The target is a RelE/ParE family toxin of a type II toxin-antitoxin system, from Chloroflexota.

Target sequence: MYELRFLDAALDDLKRLDKGVARRVISRLDWLSVNFELLTPESLTGVLSDFYKFRVGDYRVIYQTLPEERIIIVHAIGHRRDIYRNG

Starting nanobody, numbered sequentially along the chain: EVQLVESGGGLVQPGGSLRLSCAASGVIYFMIYSGWFRQAPGKGREFVATHREIDGGSRTNYADSVKGRFTISRDNAGNSVYLQMNSLRAEDTAVYYCLFAISSSGALGDKYRYWGQGTQVTVSS

Predicted complex (target, then binder):
Amino acid sequence: MYELRFLDAALDDLKRLDKGVARRVISRLDWLSVNFELLTPESLTGVLSDFYKFRVGDYRVIYQTLPEERIIIVHAIGHRRDIYRNG
Amino acid sequence: EVQLVESGGGLVQPGGSLRLSCAASGVIYFMIYSGWFRQAPGKGREFVATHREIDGGSRTNYADSVKGRFTISRDNAGNSVYLQMNSLRAEDTAVYYCLFAISSSGALGDKYRYWGQGTQVTVSS
Repeated sequence: MYELRFLDAALDDLKRLDKGVARRVISRLDWLSVNFELLTPESLTGVLSDFYKFRVGDYRVIYQTLPEERIIIVHAIGHRRDIYRNG
Repeated sequence: EVQLVESGGGLVQPGGSLRLSCAASGVIYFMIYSGWFRQAPGKGREFVATHREIDGGSRTNYADSVKGRFTISRDNAGNSVYLQMNSLRAEDTAVYYCLFAISSSGALGDKYRYWGQGTQVTVSS
């Protein structure tokens, strides 16, 4: 299983979410970390970045992995219409 | 900043009951994993019970030594966790610590989990 880590900005994103959404996002991320080796993650940009997205209802989690260390690093959490504004 | 305060410990006779409470100050509701651990004198901290929020409910887990006697619960707001301890035995004597954590995965750093300061439970005639 993979270990979850969060950039400070991602923790700030989490704290801005509605309570129910935040708890659901974290529950789904916990599931992702346990099951990651069995999954094919969804890339943001295959040639430009090692970033992936994870969908939780109308919300998206942007993350990166360190496969050798078995770490998932959460970079951003946001509503689908906001998370793609700059990208 | 999050701080955890345990309460409800004390002295009780064998066969008695206690209810431990752990209340969080600060933003804790996204920490879906919570639990109780205990440490007897001269021993390491050992697992007692955990509560994990999942979609549509929760999952609990207990150490074999406490199954059927102890019940963990968490309030709907998610800021407090409880341990109902029934049929107490001398071997339950320990300092009990509550825990809140973001997830069940791996060795987490201090910013991803919080420990309480502990409450003494003593079972003696």

Every structure and every effect on binding here is a computed prediction, not a measurement.

Trial 1 put Glu53Gln/Ser103Lys into the nanobody's CDR2 and CDR3, and the design was predicted to bind worse. The swaps removed a negative charge and added a positive one. Neither this variant nor the start could be placed reliably on the toxin, so no contact explained the drop. The start remained the running best.

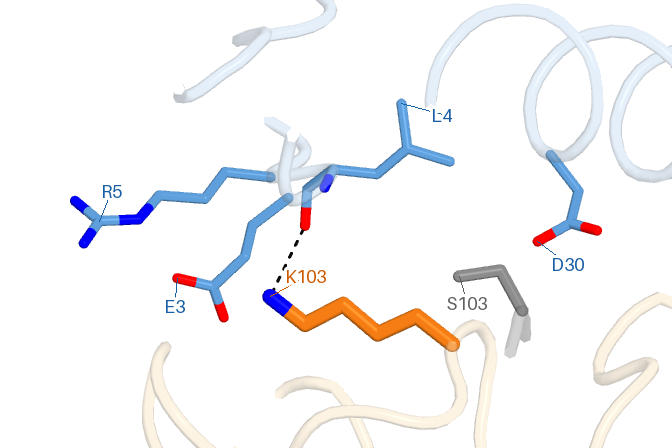
Ser103Lys with target Glu3, Leu4, Arg5 and Asp30, showing the old side chain in gray, the new one in orange and the target's residues in blue. Each close-up shows one of several predicted models, with close polar atoms joined by dashes; only those that persist from model to model count as bonds in the text.

With Arg52Glu/Tyr112Glu in trial 2, predicted binding was about level. This variant did settle into a definite position. In CDR3, Glu112 lay against the target's Arg5 and hydrogen-bonded to the backbone of its Phe6. In CDR2, however, Glu52 sat near the target's Asp30, and repulsion between the two acids may have offset any gain. Neither swap was kept.

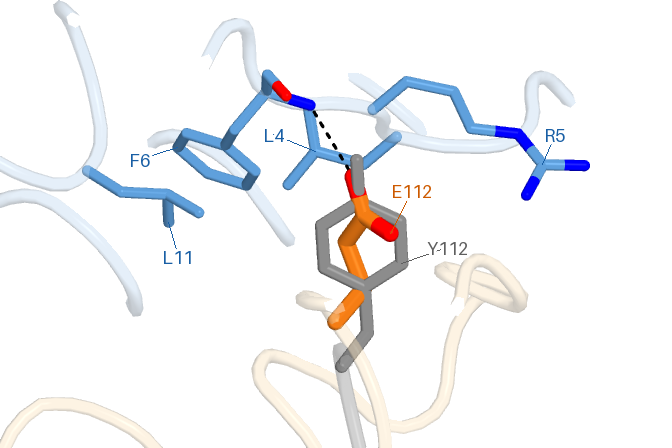
Tyr112Glu with target Leu4, Arg5, Phe6 and Leu11.

Trial 3, Glu53Trp/Ile102Met/Ser104Asn, left the modelled interface essentially unchanged. The variant's placement was as uncertain as the start's, so it said little about these CDR2 and CDR3 positions, and the start stood.

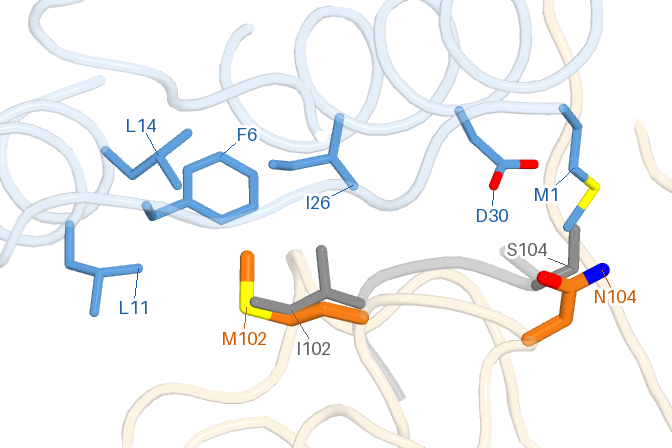
Ile102Met/Ser104Asn with target Phe6, Leu11, Leu14, Ile26 and Asp30.

In trial 4 came Ile32Leu/Gly106Ser, and the modelled interface improved. The nanobody now had a well-defined position. Leu32, in CDR1, rested on the target helix bearing Arg23, Ile26 and Ser27, while Ser106, in CDR3, just grazed the target's strand at Glu3 and Leu4. Leucine suits a patch made of isoleucine and the greasy stem of arginine, and replacing glycine can steady a loop. Either could have helped, and both entered the running best.

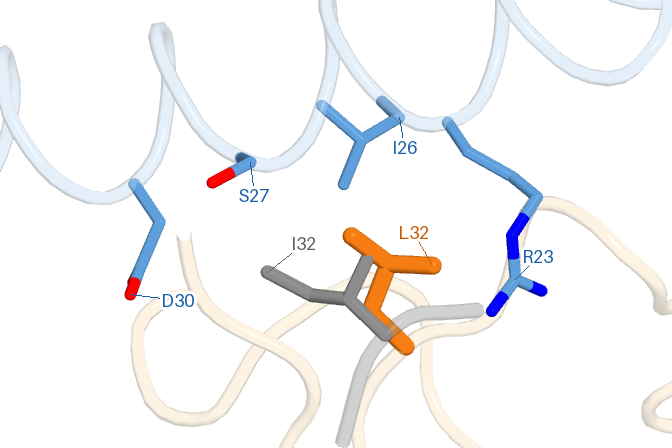
Ile32Leu with target Arg23, Ile26, Ser27 and Asp30.

Trial 5 tested Tyr29Glu/Tyr112Val, which was predicted to bind far worse. In CDR1, Tyr29 had leaned on the target's Lys19 and Arg23, with a backbone hydrogen bond to the latter. Tyr112 had covered the target's Arg5 and Phe6 and hydrogen-bonded to the Phe6 backbone. Without these two rings, the placement became uncertain again. Glutamate might seem a natural partner for basic residues, but their long stems may favor a flat ring. The pair was discarded.

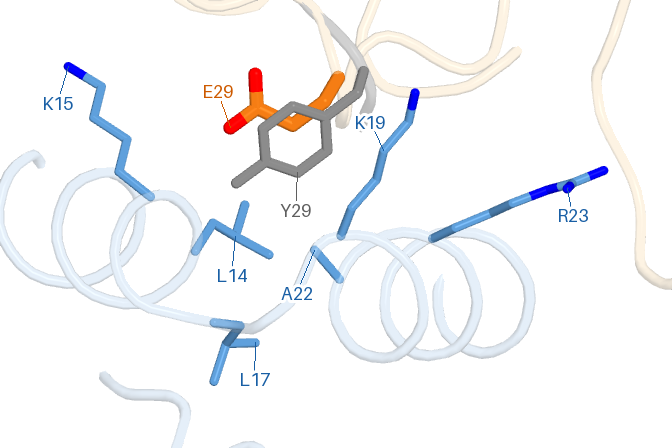
Tyr29Glu with target Lys15, Lys19, Ala22 and Arg23.

For trial 6 the swaps were Glu53Asp/Ile102Leu, and the modelled interface deteriorated. Glu53 had formed a salt bridge with the target's Arg23, and Ile102 had nestled against its Phe6 and Ile26. Both swaps preserved chemical character, yet the variant had no dependable position, hinting that reach or branching mattered at one site or both. The running best stayed.

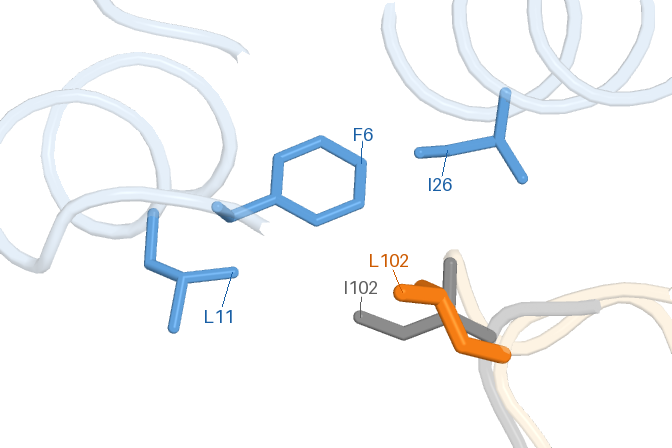
Ile102Leu with target Phe6, Leu11 and Ile26.

Trial 7 introduced Gly109Thr/Lys111Pro in CDR3, and the design was predicted to bind better. Position 109 had no lasting contact before or after. Lys111 had touched the target's Leu11 and formed a salt bridge with its Asp8; proline kept only the Leu11 contact. Elsewhere, the nanobody's Ser104 gained a hydrogen bond to target Asp30, and its Ala107 lost contact with target Arg5. Both swaps restrict backbone motion, so a stiffer loop may have outweighed the lost salt bridge. They were carried forward.

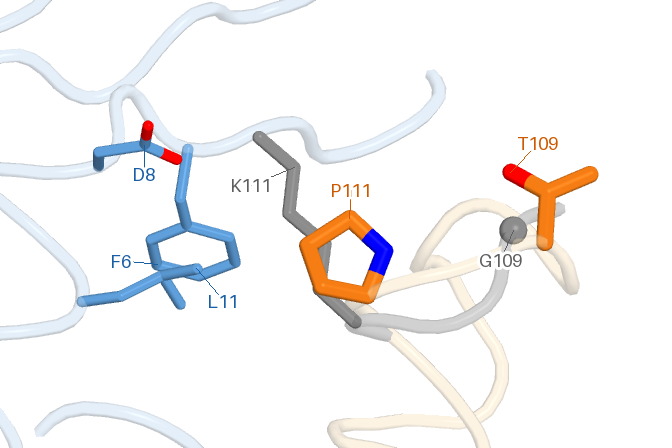
Gly109Thr/Lys111Pro with target Phe6, Asp8 and Leu11.

After Met31Phe/Leu32Ile in trial 8, the modelled interface improved. Ile32, the original residue, met the same target Arg23, Ile26 and Ser27 as leucine had. Neither methionine nor phenylalanine at 31 held a contact, but the nanobody's Val27 now reached the target's Lys15. A small rearrangement of CDR1 is one possible explanation. This became the running best.

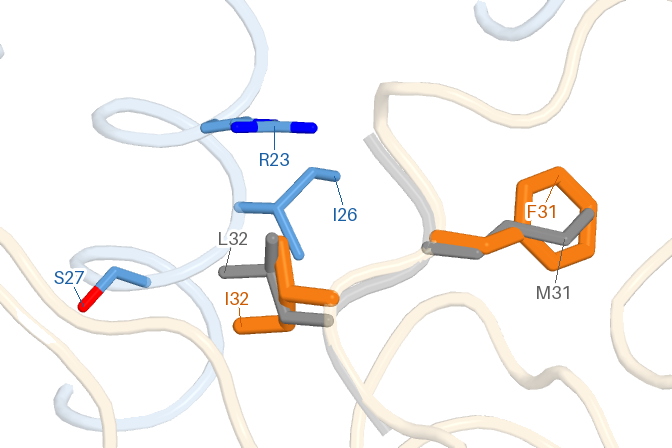
Met31Phe/Leu32Ile with target Arg23, Ile26 and Ser27.

Trial 9 combined Ile32Leu/Arg52Asn/Gly56Asp and was predicted to bind better. Position 32 again kept its partners, suggesting that either isomer fitted. Asn52 gave up arginine's salt bridge with target Asp30, and position 56 remained free of steady contacts. The nanobody's neighboring Asp55, though, gained a hydrogen bond to target Ser27. CDR2 may have settled more comfortably, although no single swap could take the credit. All three were kept.

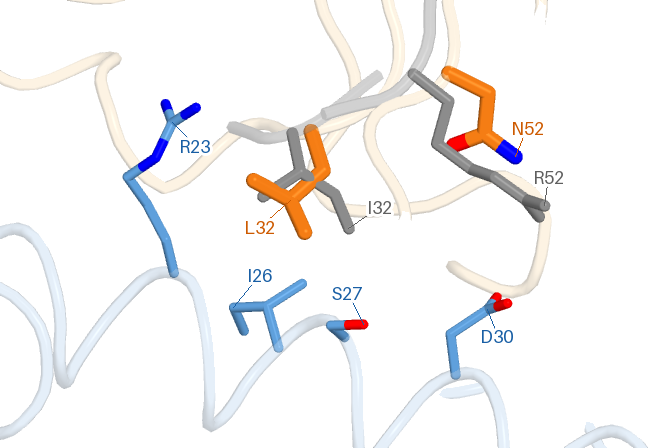
Ile32Leu/Arg52Asn with target Arg23, Ile26, Ser27 and Asp30.

In trial 10, with Glu53Asp/Ala107Ile, the modelled interface deteriorated sharply. Asp53 still formed the salt bridge with target Arg23, and the backbone of the nanobody's Asn76 even gained a hydrogen bond to target Lys19. The visible loss was in CDR3. Ala107 had sat against the target's Glu3 and paired backbone to backbone with its Leu4, and isoleucine did neither. A bulky side chain may have disturbed that close approach, though Asp53 could have contributed to the drop. Both swaps were dropped.

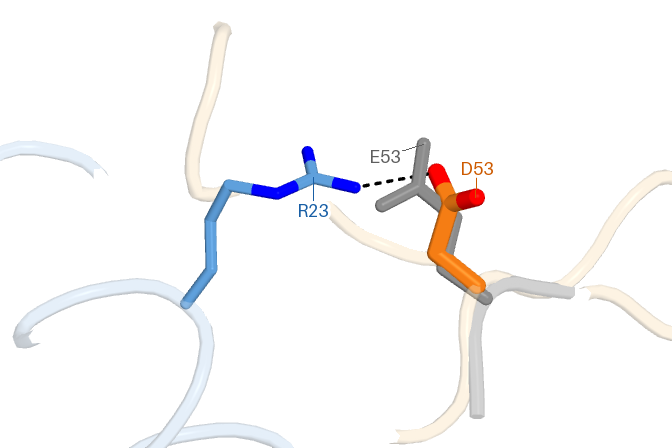
Glu53Asp with target Arg23.

Ser106Met/Ala107Lys, in trial 11, was predicted to bind much worse. Locally it looked attractive: methionine lay against the target's Leu4 and Phe6, where serine had only brushed the strand, and Lys107 formed a salt bridge with its Glu3. But the backbone pairing with Leu4 disappeared, and the nanobody's Ser103, Pro111 and Tyr112 lost their packing against target Asp30, Leu11 and Arg5, respectively. The larger side chains seemed to win their contacts by displacing the rest of CDR3. The running best was unchanged.

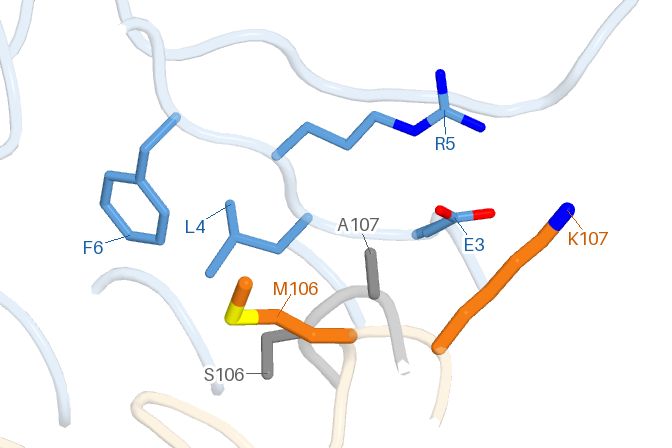
Ser106Met/Ala107Lys with target Glu3, Leu4, Arg5 and Phe6.

Trial 12 brought Leu32Ile/Asp55Asn/Ile102Leu, and the modelled interface deteriorated badly. Positions 32 and 102 kept their partners, while Asn55 merely skimmed target Ser27, to which aspartate had hydrogen-bonded. The backbone of the nanobody's Ser104 gained a hydrogen bond to target Asp30, but its Phe30 lost target Ile26 and its Pro111 lost target Leu11. Since Ile32 had been tolerated earlier, suspicion fell more on the other two swaps. None was kept.

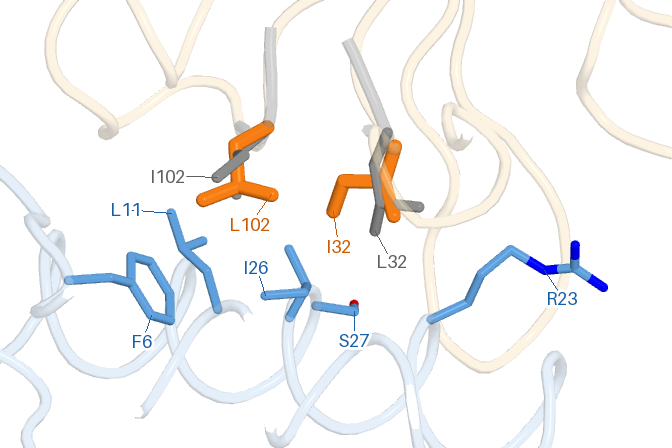
Leu32Ile/Ile102Leu with target Phe6, Leu11, Arg23, Ile26 and Ser27.

The swaps in trial 13 were Asp55Gln/Ile102His, and the design was predicted to bind far worse. It could no longer be placed with confidence. Glutamine lengthened and neutralized the partner of target Ser27, while histidine put a polar ring where isoleucine had met target Phe6 and Ile26. That looked a poor match for a hydrophobic patch, though the two effects could not be separated. The running best held.

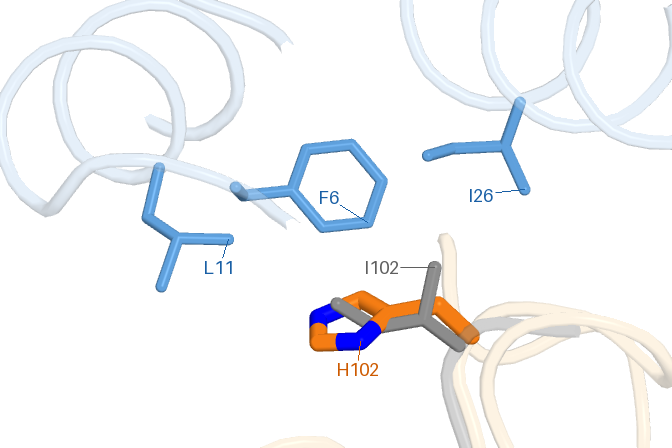
Ile102His with target Phe6, Leu11 and Ile26.

Trial 14, Tyr29Asp/Phe30Asp/Tyr112Gln, made the modelled interface deteriorate severely. The nanobody's Phe30 had been wedged among target Leu14, Lys15, Ala22 and Ile26. Tyr29 had touched target Lys19 and hydrogen-bonded with Arg23 and the Lys15 backbone, and Tyr112 had covered target Arg5 and Phe6. With all three rings gone, no reliable position remained. Burying aspartate in the largely nonpolar site of Phe30 would probably be especially costly. The variant was set aside.

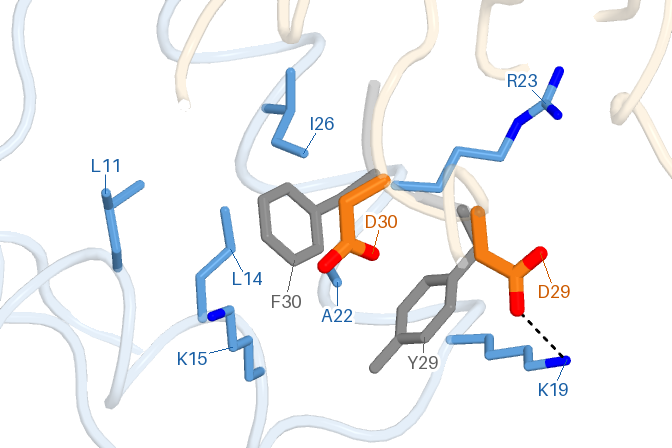
Tyr29Asp/Phe30Asp with target Leu14, Lys15, Lys19, Ala22, Arg23 and Ile26.

With Phe30Tyr/Ile102Leu in trial 15, the design was predicted to bind much worse. Tyr30 retained target Leu14, Lys15 and Ala22, and Leu102 retained target Phe6, but both lost Ile26. The nanobody's Tyr29 and Tyr112 picked up packing against target Arg23 and Leu11, respectively. However, Tyr29 lost its hydrogen bond to the Lys15 backbone, and Ala107 came away from target Glu3 and Leu4. An extra hydroxyl or a shifted branch apparently upset the fit around Ile26. Leu102 had now appeared in three losing variants, though never alone, and neither swap was kept.

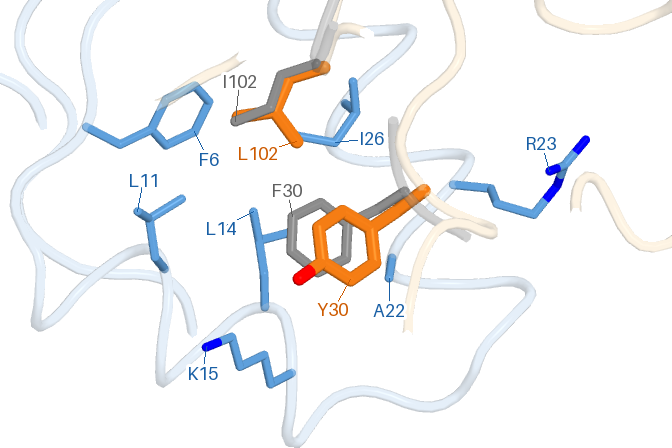
Phe30Tyr/Ile102Leu with target Phe6, Leu14, Lys15, Ala22 and Ile26.

Trial 16 made Asp110Glu/Tyr112His in CDR3, and the modelled interface improved. Neither acid at 110 held a steady contact. Histidine did what tyrosine had done, lying against target Arg5 and Phe6 and hydrogen-bonding to the Phe6 backbone. The smaller ring evidently sufficed, but the contacts did not explain the gain. Both swaps were carried forward.

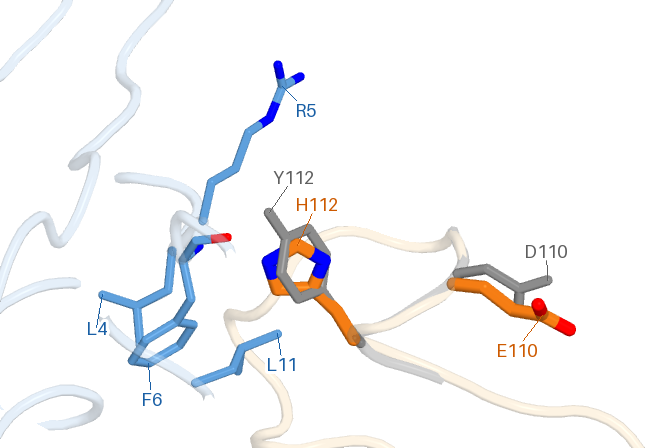
Asp110Glu/Tyr112His with target Leu4, Arg5, Phe6 and Leu11.

That design was the best overall, confidently placed and predicted to bind far better than the start. It carried Met31Phe/Ile32Leu/Arg52Asn/Gly56Asp/Gly106Ser/Gly109Thr/Asp110Glu/Lys111Pro/Tyr112His.

Final sequence: EVQLVESGGGLVQPGGSLRLSCAASGVIYFFLYSGWFRQAPGKGREFVATHNEIDDGSRTNYADSVKGRFTISRDNAGNSVYLQMNSLRAEDTAVYYCLFAISSSSALTEPHRYWGQGTQVTVSS

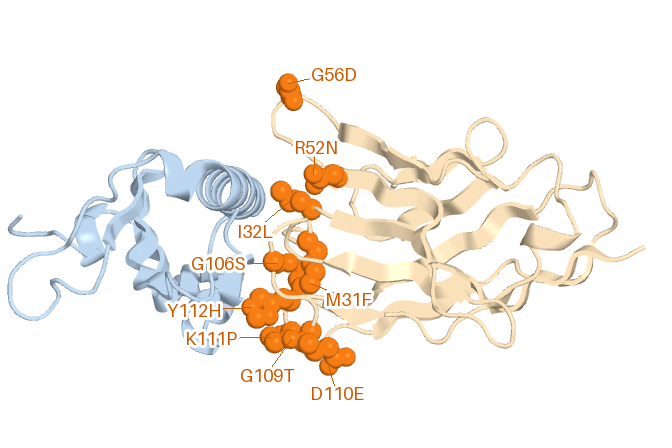
The whole final complex, with the target in pale blue, the binder in pale orange and side chains that differ from the start as orange spheres.

So what did this target want? Along its helices, the predictions favored a close hydrophobic fit around Ile26, supplied by the nanobody's Phe30, Ile102, and leucine or isoleucine at 32. Beside these, they favored Tyr29 against target Lys15 and Lys19, and Glu53 opposite target Arg23. The small polar Ser103 and Ser105 hydrogen-bonded to target Asp30, with Ser105 also reaching Ser33.

Along the target's strand, the predictions favored small residues at nanobody positions 106 and 107, leaving room for the backbones of Ser105 and Ala107 to pair with target Leu4. They also favored Pro111 against target Leu11 and, at 112, a ring able to hydrogen-bond to the target's Phe6 backbone.

With the caveat that the swaps always came in groups, the predictions argued against acids replacing the CDR1 aromatics, bulk at 107, and even conservative changes at 30 and 102. Two improved designs gave up a salt bridge, and one that gained a salt bridge fared far worse, so charge pairs were not worth pursuing at the expense of packing and backbone hydrogen bonds.